# Fitting a nanobody to a RES domain protein from Chamaesiphon

This site mixes charge with grease. Acidic and basic side chains lie among aromatic and aliphatic ones, so a binder has to cover nonpolar surface without leaving polar groups short of partners. The target is a RES domain-containing protein from Chamaesiphon, possibly one domain of it, and the binder is a 126-residue nanobody.

Target: MIWRICEATFAESAFSGEGARIVGGRWNSKGKRMVYTAEHLSLAILEVFVHLNVPTGERDFFVAIKAEISDDLEIEYMNVDRLPTDWCLSSSKSSLQSLGDEWIDSGRTPILAVPSAIVPQEFNYLINPLHPQFDVLIIHQAQSFNFDARMWK

Starting nanobody: DVQLVESGGGLVQAGGSLRVSCAASGRTFSDYLMGWFRQAPGKEREFVAAIGSSGGYTYYADSVKGRFTISRDSAKNTVYLQMNSLKPEDTAVYYCAAIAEGAGFYYNQEESVAYWGQGTQVTVSS

Co-folded model of the target and the binder:
């Protein structure tokens, strides 16, 4: 199981990679479609939470989307030895983008597991939505998600 | 591609009100959070407000909560920012923004903005 949390506006396009194509991301340059998911719902929550500056507990405006990785989906694992020493820092963003872009352009697997910059012992799963095996991914219907208001005390 | 055109800026006295508008065109008004950033002279551009496409969900910077109201009219592809109880520190160029979800959700960060308007000047005199 893998998880993606997004604002409700993006629910229908959450697995299209369109947002990452337009604005880029930690592991992709602008122009590359990539879907960012987390190994655990708790990790997905942390990935969103560290970037929110406003309380979210009073209204339902996030959704959580679960996806199933069947045994038929090939997963490549990022070799940590390929990462720069300071890869968690924003100064390494261009190096990480180059690694992710190479994987996307290669088309060799539908999924790349990378360490989370927030919890490096856990994985985020990068998905190539243009890979032929993408249609094997089972994407469940988005469900309302609320952060607990006590997270912002 | 999305084109954003702001209007409604101007000069207003402290305590007054002003409404700015942003007309969006192109394929994707419903695909974005729509919002406003502002930039005062010599300062970085900062988030003001954003609104989601279907649920009317709204987000505000702490500095404007209770004074500013964002709304959208889907039929006209237009986003409004009603600014009440204006203060001199609200003086800035106000930019309409179409906010995409990139790698991580940063609706209050410039990096998440896919398209910018040209800006409209709001000046609040003391």
């Amino acid at each position: 199981m893998i998880w993606r949390i997004c604002e409700a506006t993006f629910a229908e396009s959450a697995f299209s990679g369109e947002g990452a194509r337009i604005v880029g991301g930690r592991w992709n340059s602008k122009g590359k479609r990539m879907v960012y998911t987390a190994e655990h719902l708790s990790l997905a929550i942390l990935e969103v939470f560290v970037h929110l500056n406003v309380p979210t507990g009073e209204r339902d405006f996030f959704v959580a989307i679960k996806a199933e990785i069947s045994d038929d989906l090939e997963i490549e694992y990022m070799n940590v030895d390929r990462l720069p020493t300071d890869w968690c820092l924003s100064s390494s963003k261009s190096s990480l983008q180059s690694l992710g872009d190479e994987w996307i352009d290669s088309g060799r697997t539908p999924i790349l597991a990378v360490p989370s910059a927030i919890v490096p012992q856990e994985f985020n799963y990068l998905i190539n939505p243009l890979h032929p095996q993408f249609d094997v991914l089972i994407i469940h219907q988005a469900q309302s998600f609320n952060f607990d208001a006590r997270m912002w005390k | 591609d999305v084109q954003l055109v702001e209007s409604g800026g101007g000069l207003v006295q402290a305590g007054g009100s002003l409404r700015v508008s942003c007309a969006a065109s192109g394929r994707t008004f419903s695909d974005y959070l729509m919002g406003w950033f502002r930039q005062a002279p010599g300062k970085e551009r900062e988030f003001v407000a954003a609104i989601g496409s279907s649920g009317g969900y709204t987000y505000y910077a702490d500095s404007v909560k209770g004074r500013f109201t964002i709304s959208r009219d889907s039929a006209k592809n237009t986003v409004y920012l009603q600014m009440n109880s204006l203060k001199p520190e609200d003086t800035a160029v106000y930019y309409c923004a179409a906010i995409a979800e990139g790698a991580g959700f940063y609706y209050n960060q410039e990096e998440s903005v896919a398209y910018w308007g040209q800006g409209t000047q709001v000046t609040v005199s003391s």

All structures and effects on binding come from computation, not experiment. Numbering is sequential along each chain and follows no antibody scheme.

At the start, the binder's CDR1 rests Y32 on target I22, and L33 on target E7 and F10. In CDR2, the S53 backbone hydrogen-bonds to target T9, Y57 lies against target R59 and F61, and Y59 hydrogen-bonds to target E7. In CDR3, E101 forms a salt bridge with target R4, A103 meets target Y36, and Y106 meets target H51.

Each step makes substitutions in the running best, and they carry forward only if predicted binding improves.

## The CDR2 and CDR3 anchors

Step 1 combines G52Y, Y57R and Y106R. Against the running best, it likely loses on binding by a wide margin. Binder G52 had grazed target E7 and T9, while the tyrosines covered target R59, F61 and H51. The variant cannot be placed reliably, so there are no new contacts to read and no single substitution to blame.

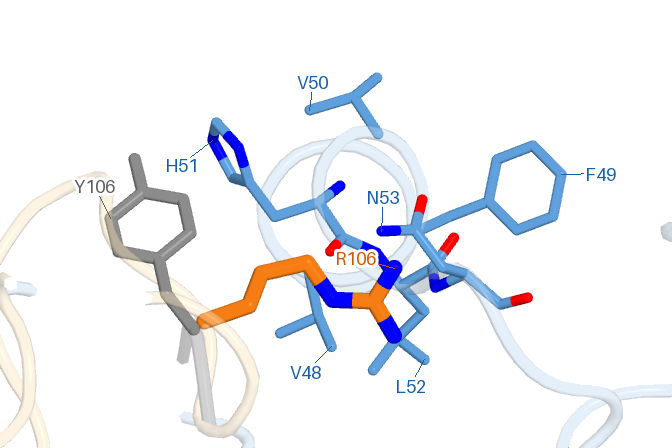
Y106R, laid onto the earlier pose near target V48, H51 and L52, with the old side chain gray, the new one orange and target residues blue. The close-ups each come from a single predicted structure, whose polar contacts are dashed; the text follows the consensus of the predictions, so the two can differ.

Step 2 is E101G, and the predicted direction for binding is downward. Glutamate paired with target R4 and lay against C6 and F10, whereas glycine only brushes F10 and G19. The pose shifts, bringing binder A100 onto target I22 and binder F105 onto target V48. These nonpolar contacts apparently cannot replace the acid's.

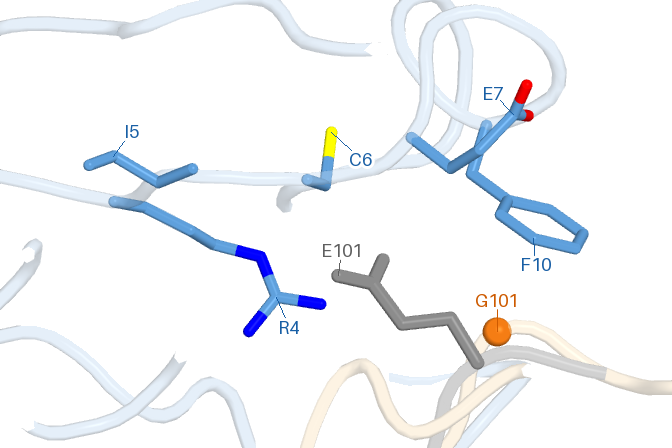
E101G beside target R4, C6 and F10.

## Around target R4, E7 and T9

The computed verdict on step 3, Y57N, is improved binding. Asparagine gives up target R59, keeps F61 and adds a hydrogen bond to E7. In CDR3, binder E101 gains a hydrogen bond to the target E7 backbone, and the G102 backbone gains one to target R4. A smaller polar residue may let both loops settle against this strand. Y57N carries forward.

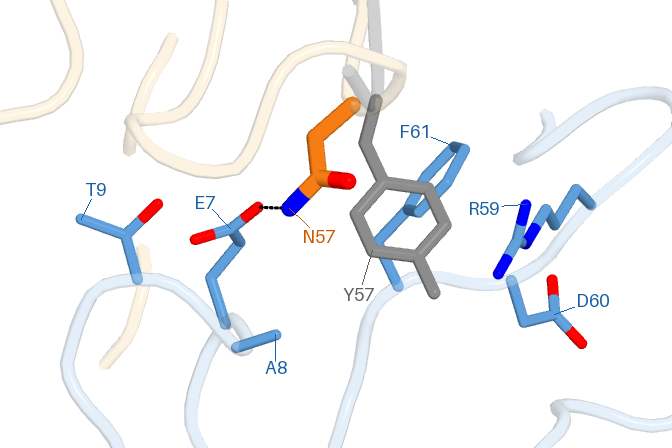
Y57N among target E7, R59 and F61.

Step 4 pairs L33V with E101D and likely beats the running best on binding. Valine keeps target E7 and F10 and adds T9. Aspartate retains the R4 salt bridge and F10 contact, but loses C6 and the E7 backbone bond. Binder S53 engages target T9 more fully, while Y32 leaves target I22. Shorter side chains may allow a closer fit, though their separate effects are unknown. Both carry forward.

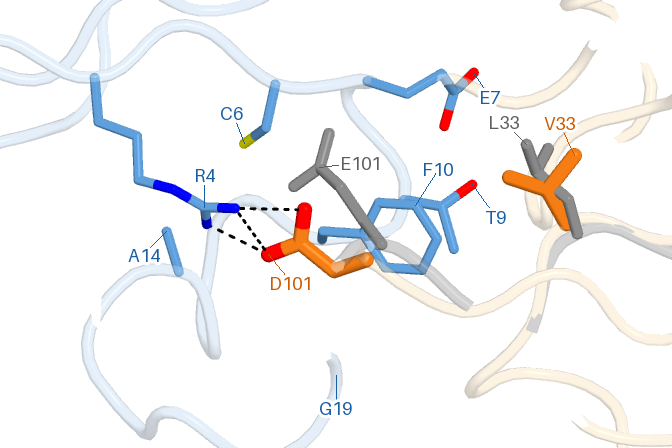
E101D and L33V near target R4, E7, T9 and F10.

For step 5, N57Y, predicted binding goes down. The restored tyrosine still meets target F61 but lacks the E7 hydrogen bond, and binder Y107 loses its contact with target L52. This agrees with step 3: the large ring seems to fit less well than the small amide.

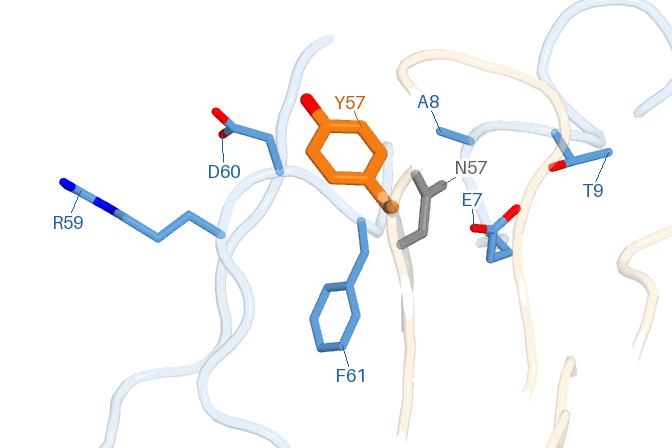
N57Y beside target E7 and F61.

The predicted verdict on step 6, Y59N with E111M, is sharply reduced binding. Binder N59 keeps the hydrogen bond to target E7 and the F61 contact, but loses the ring's packing against E7. Position 111, only lightly touching target V23 and K93 before, now grazes V23 alone. The pose shifts: binder Y32 and S54 reach target E18 and E12, respectively, while S53 loses its bonds to target T9 and V33 leaves target E7. The tyrosine may help hold the orientation, but it does not change alone.

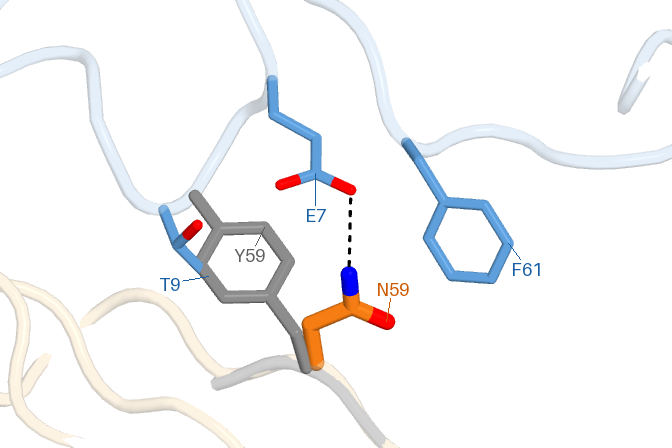
Y59N near target E7, T9 and F61, with the old binder laid onto the new pose.

## The middle of CDR3

Against the running best, step 7, F105R, likely loses heavily on binding. Phenylalanine had no lasting contact with the target, whereas arginine meets target H51 and makes a backbone hydrogen bond with E7. These added contacts do not explain the loss.

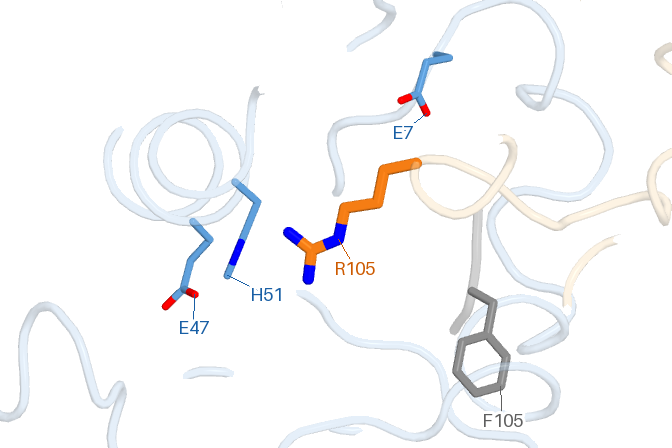
F105R near target E7, E47 and H51, with the old binder laid onto the new pose.

Step 8 brings Y106I, Y107R and N108F together, and modelled binding moves downward. Position 106 trades target H51 and L52 for E7 and F62, while 107 leaves L52 to hydrogen-bond with H51. Position 108 exchanges a bond to the H51 backbone for contact with target L52 and V54 and a backbone bond to N53. Binder Y32, F47 and F105 also gain contacts. With so many partners exchanged, the cost cannot be assigned to one substitution.

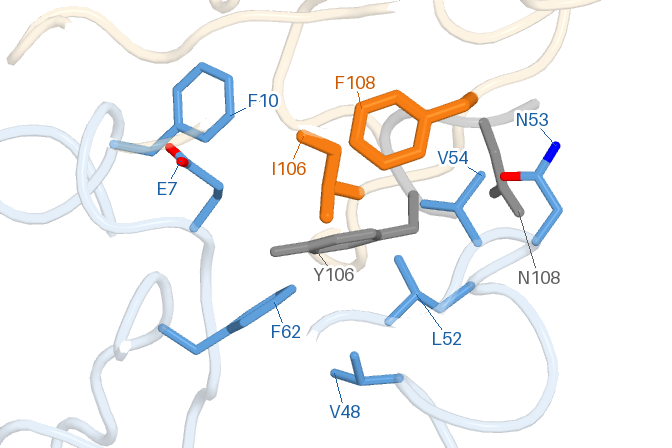
Y106I and N108F among target E7, L52, V54 and F62.

## CDR2 and the target's T9 and F61 loops

The computed verdict on step 9, N57D, is essentially unchanged binding. Aspartate keeps target F61 and lies against E7, replacing a hydrogen bond with a close approach of like charges. Binder Y32 regains target I22. Since an acid is tolerated, compact size may matter more here than that particular bond. N57 stays.

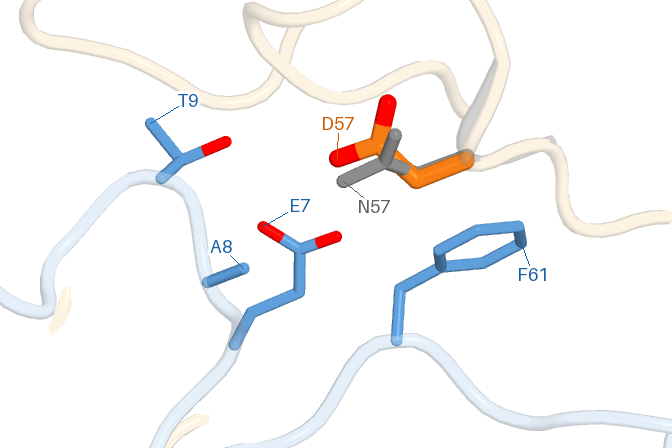
N57D beside target E7 and F61.

Step 10, S53P with D101N, likely falls far behind the running best on binding. No dependable pose emerges. Proline lacks the hydroxyl and backbone NH of the serine that bonded to target T9, and asparagine lacks the charge that paired with target R4. Either loss could be responsible.

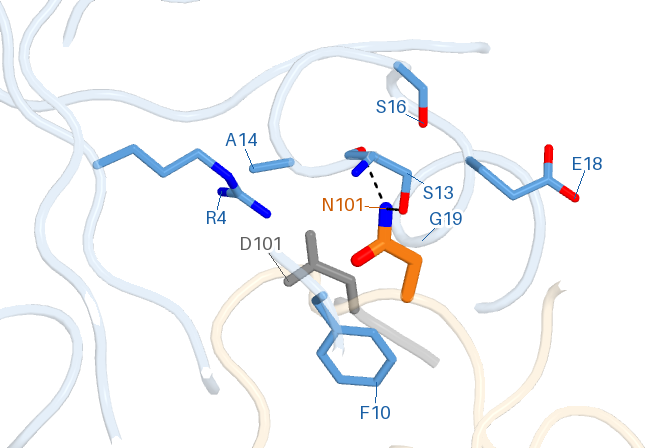
D101N near target R4, F10 and G19.

Step 11 combines S53W, N57Y and Y106I, and the expected direction for binding is down. Binder W53 keeps its backbone bond and contact with target T9 but loses serine's additional hydrogen bond. Y57 trades the bond to target E7 for contacts with A8 and D60, including a backbone bond to D60, and keeps F61. I106 holds target H51 but drops L52. The result fits step 5, although the other substitutions may contribute.

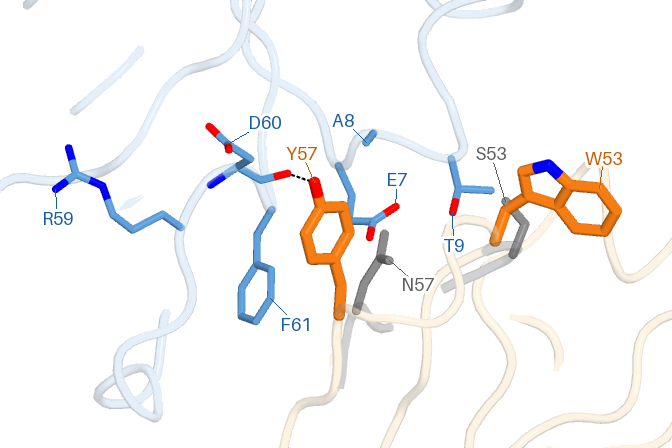
N57Y and S53W near target E7, T9, D60 and F61.

The predicted verdict on step 12, N57M with Y59F and G104V, is greatly reduced binding. The complex cannot be modelled with confidence. Both CDR2 substitutions remove groups that hydrogen-bonded to target E7, which may leave that acid poorly satisfied. Valine also adds branching where binder G104 had no stable contact, so the cause remains open.

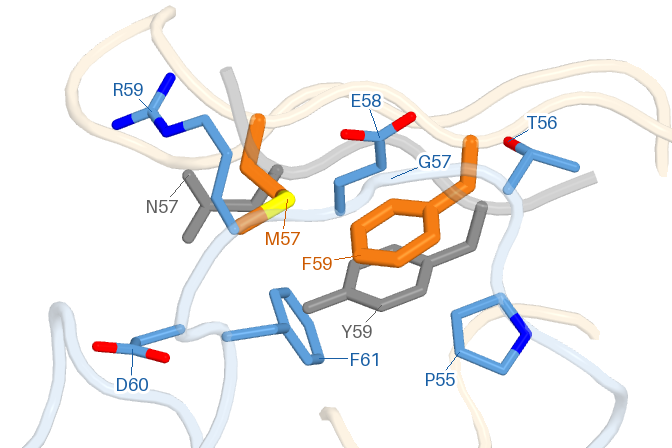
N57M and Y59F near target R59, D60 and F61.

## CDR3 along the H51 helix and the loop beyond

Against the running best, step 13, G104M with F105G and N108F, likely wins on binding. Neither 104 nor 105 had a steady partner. M104 now reaches target R4, T37, A44, E47 and V48 and makes a backbone bond with H51, while G105 skims V48, H51 and L52. F108 replaces the bond to the target H51 backbone with the L52, V54 and N53 contacts seen in step 8. Binder Y107 moves from target L52 to C6 and E7, bonding to the E7 backbone.

Flexible methionine plausibly fills the space between strands and helix, with glycine letting the loop bend to deliver it. The step does not separate their effects, and all three substitutions carry forward.

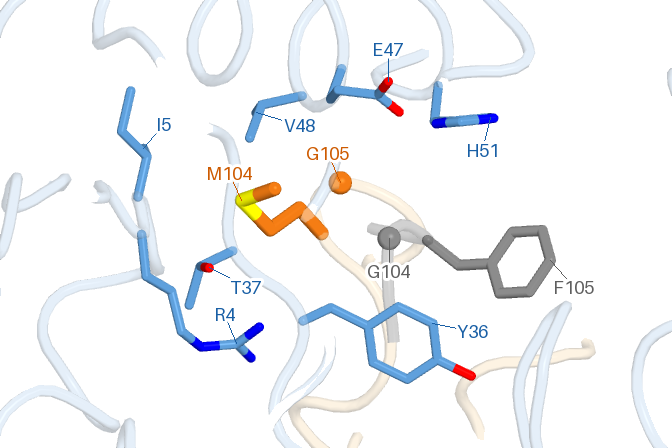
G104M and F105G among target R4, T37, E47, V48 and H51.

For step 14, I99W with F108S and S112W, predicted binding heads steeply down. The tryptophans only graze target F10 and V23, as their predecessors did. Serine abandons target L52, N53 and V54 and just brushes H51. Binder M104 loses target R4, Y106 its bond to H51, and Y107 its contact with C6. New contacts, including a salt bridge from binder E111 to target K93, apparently do not compensate.

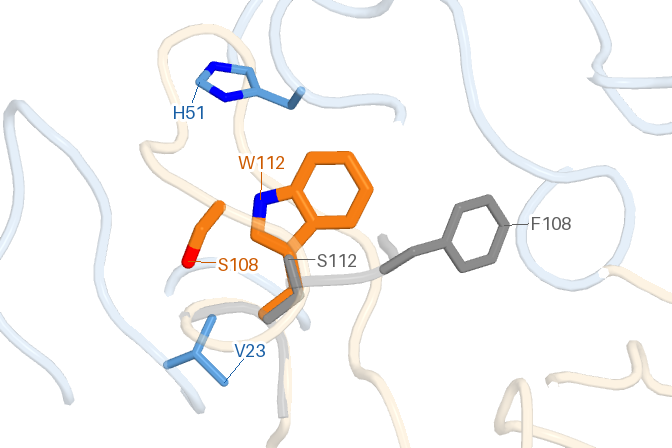
F108S and S112W near target V23 and H51, with the old binder laid onto the new pose.

The computed verdict on step 15, G56E with G105V, is reduced binding. Position 56 stays peripheral, skimming target F61 and now R59. V105 keeps only a light touch on target H51. Its neighbour M104 gains target Y36 but loses R4, A44 and V48, which suggests that a branched residue at 105 displaces the methionine. G56E may also contribute.

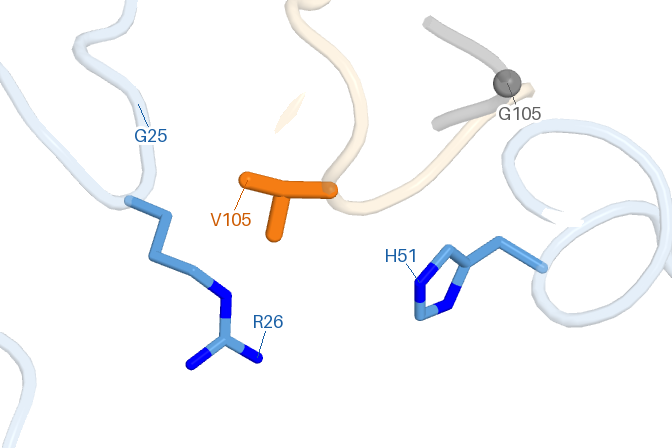
G105V near target G25, R26 and H51, with the old binder laid onto the new pose.

Step 16, Y32V with Q109R, likely trails the running best on binding. Binder Y32 had only glancing contact with target T9, F10 and I22, and valine retains just T9. Arginine loses glutamine's hydrogen bond to the target H51 backbone. Binder V33 also leaves target E7, while A100 gains V23. The lost bond is a plausible cost, but it is not isolated.

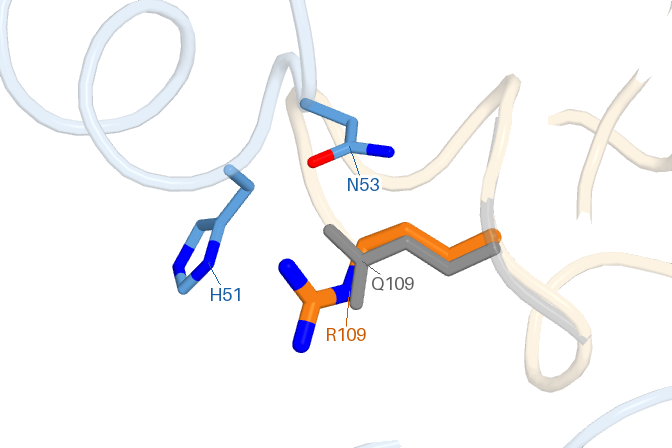
Q109R beside target H51 and N53.

Step 17 is F108L, and modelled binding points downward. Phenylalanine covered target L52 and V54 and made a backbone bond with N53, whereas leucine only grazes N53 and V54. Being hydrophobic appears insufficient here, and the ring's breadth and reach probably matter.

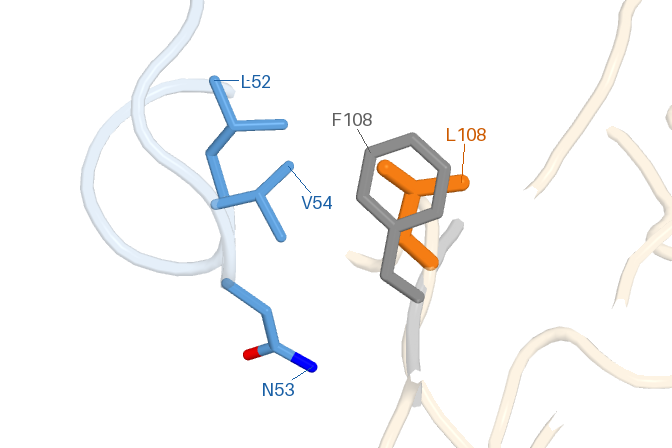
F108L beside target L52, N53 and V54.

The predicted verdict on step 18, G105L with A114L, is much reduced binding. L105 goes beyond glycine's light contacts to meet target G25, R26 and H51, with a backbone bond to H51. L114 now rests on target I22, which alanine only brushed. However, binder G102 loses its bond to target R4, and M104 loses R4 and A44. As in step 15, a larger residue at 105 accompanies a displaced methionine, though A114L could share the responsibility.

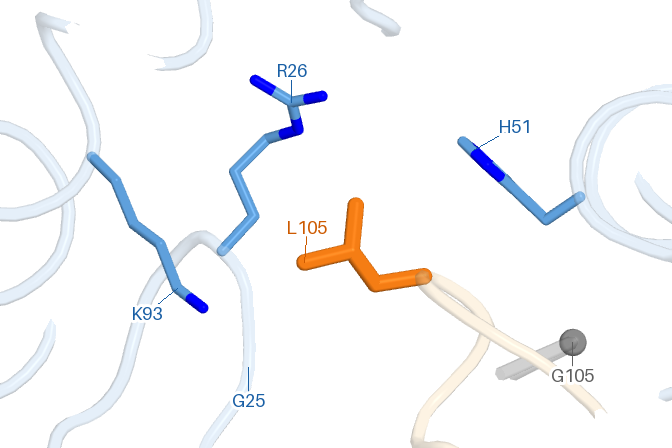
G105L near target G25, R26 and H51, with the old binder laid onto the new pose.

## The whole interface

The overall best is the design from step 13, carrying L33V, Y57N, E101D, G104M, F105G and N108F. It is predicted to bind far better than the starting nanobody, and its interface is modelled with confidence.

Final nanobody: DVQLVESGGGLVQAGGSLRVSCAASGRTFSDYVMGWFRQAPGKEREFVAAIGSSGGNTYYADSVKGRFTISRDSAKNTVYLQMNSLKPEDTAVYYCAAIADGAMGYYFQEESVAYWGQGTQVTVSS

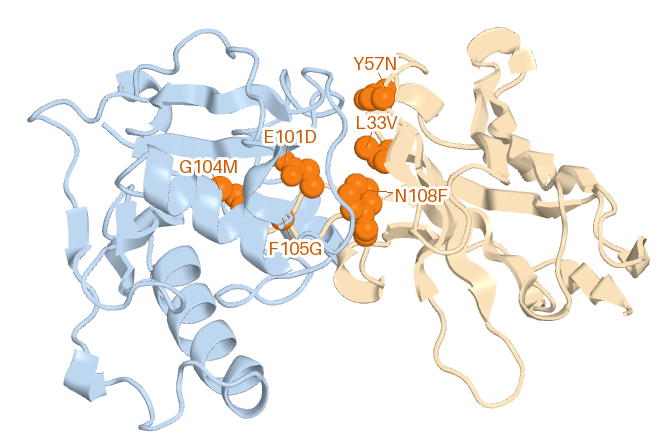
The final complex, with the target pale blue, the binder pale orange and side chains that differ from the start as orange spheres.

Along the target's first strand and adjoining loop, the predictions favor an acid at binder 101 to pair with R4, supported by the G102 backbone. They favor a compact polar residue at binder 57, asparagine or aspartate, beside target E7 and F61. Binder Y59 offers both a hydroxyl to target E7 and a ring to V54, F61 and F62. Small residues at binder 33 and 53, valine and serine, fit around target T9.

Toward the helix, the favored combination is a long, flexible, nonpolar residue at binder 104 followed by glycine at 105. Binder Y106 and Q109 hydrogen-bond to target H51, and Y107 covers target C6, E7, F10 and F62. Position 108 is best served by an aromatic ring over target L52 and V54, the latter also met by framework F47.

Judged by single substitutions, the predictions argue against glycine at binder 101, tyrosine at 57, arginine at 105 and leucine at 108. Combined substitutions also caution against enlarging G105 or stripping the polar groups that face target R4, E7 and T9. Extra contacts at the edge do little for predicted binding when the central ones are lost.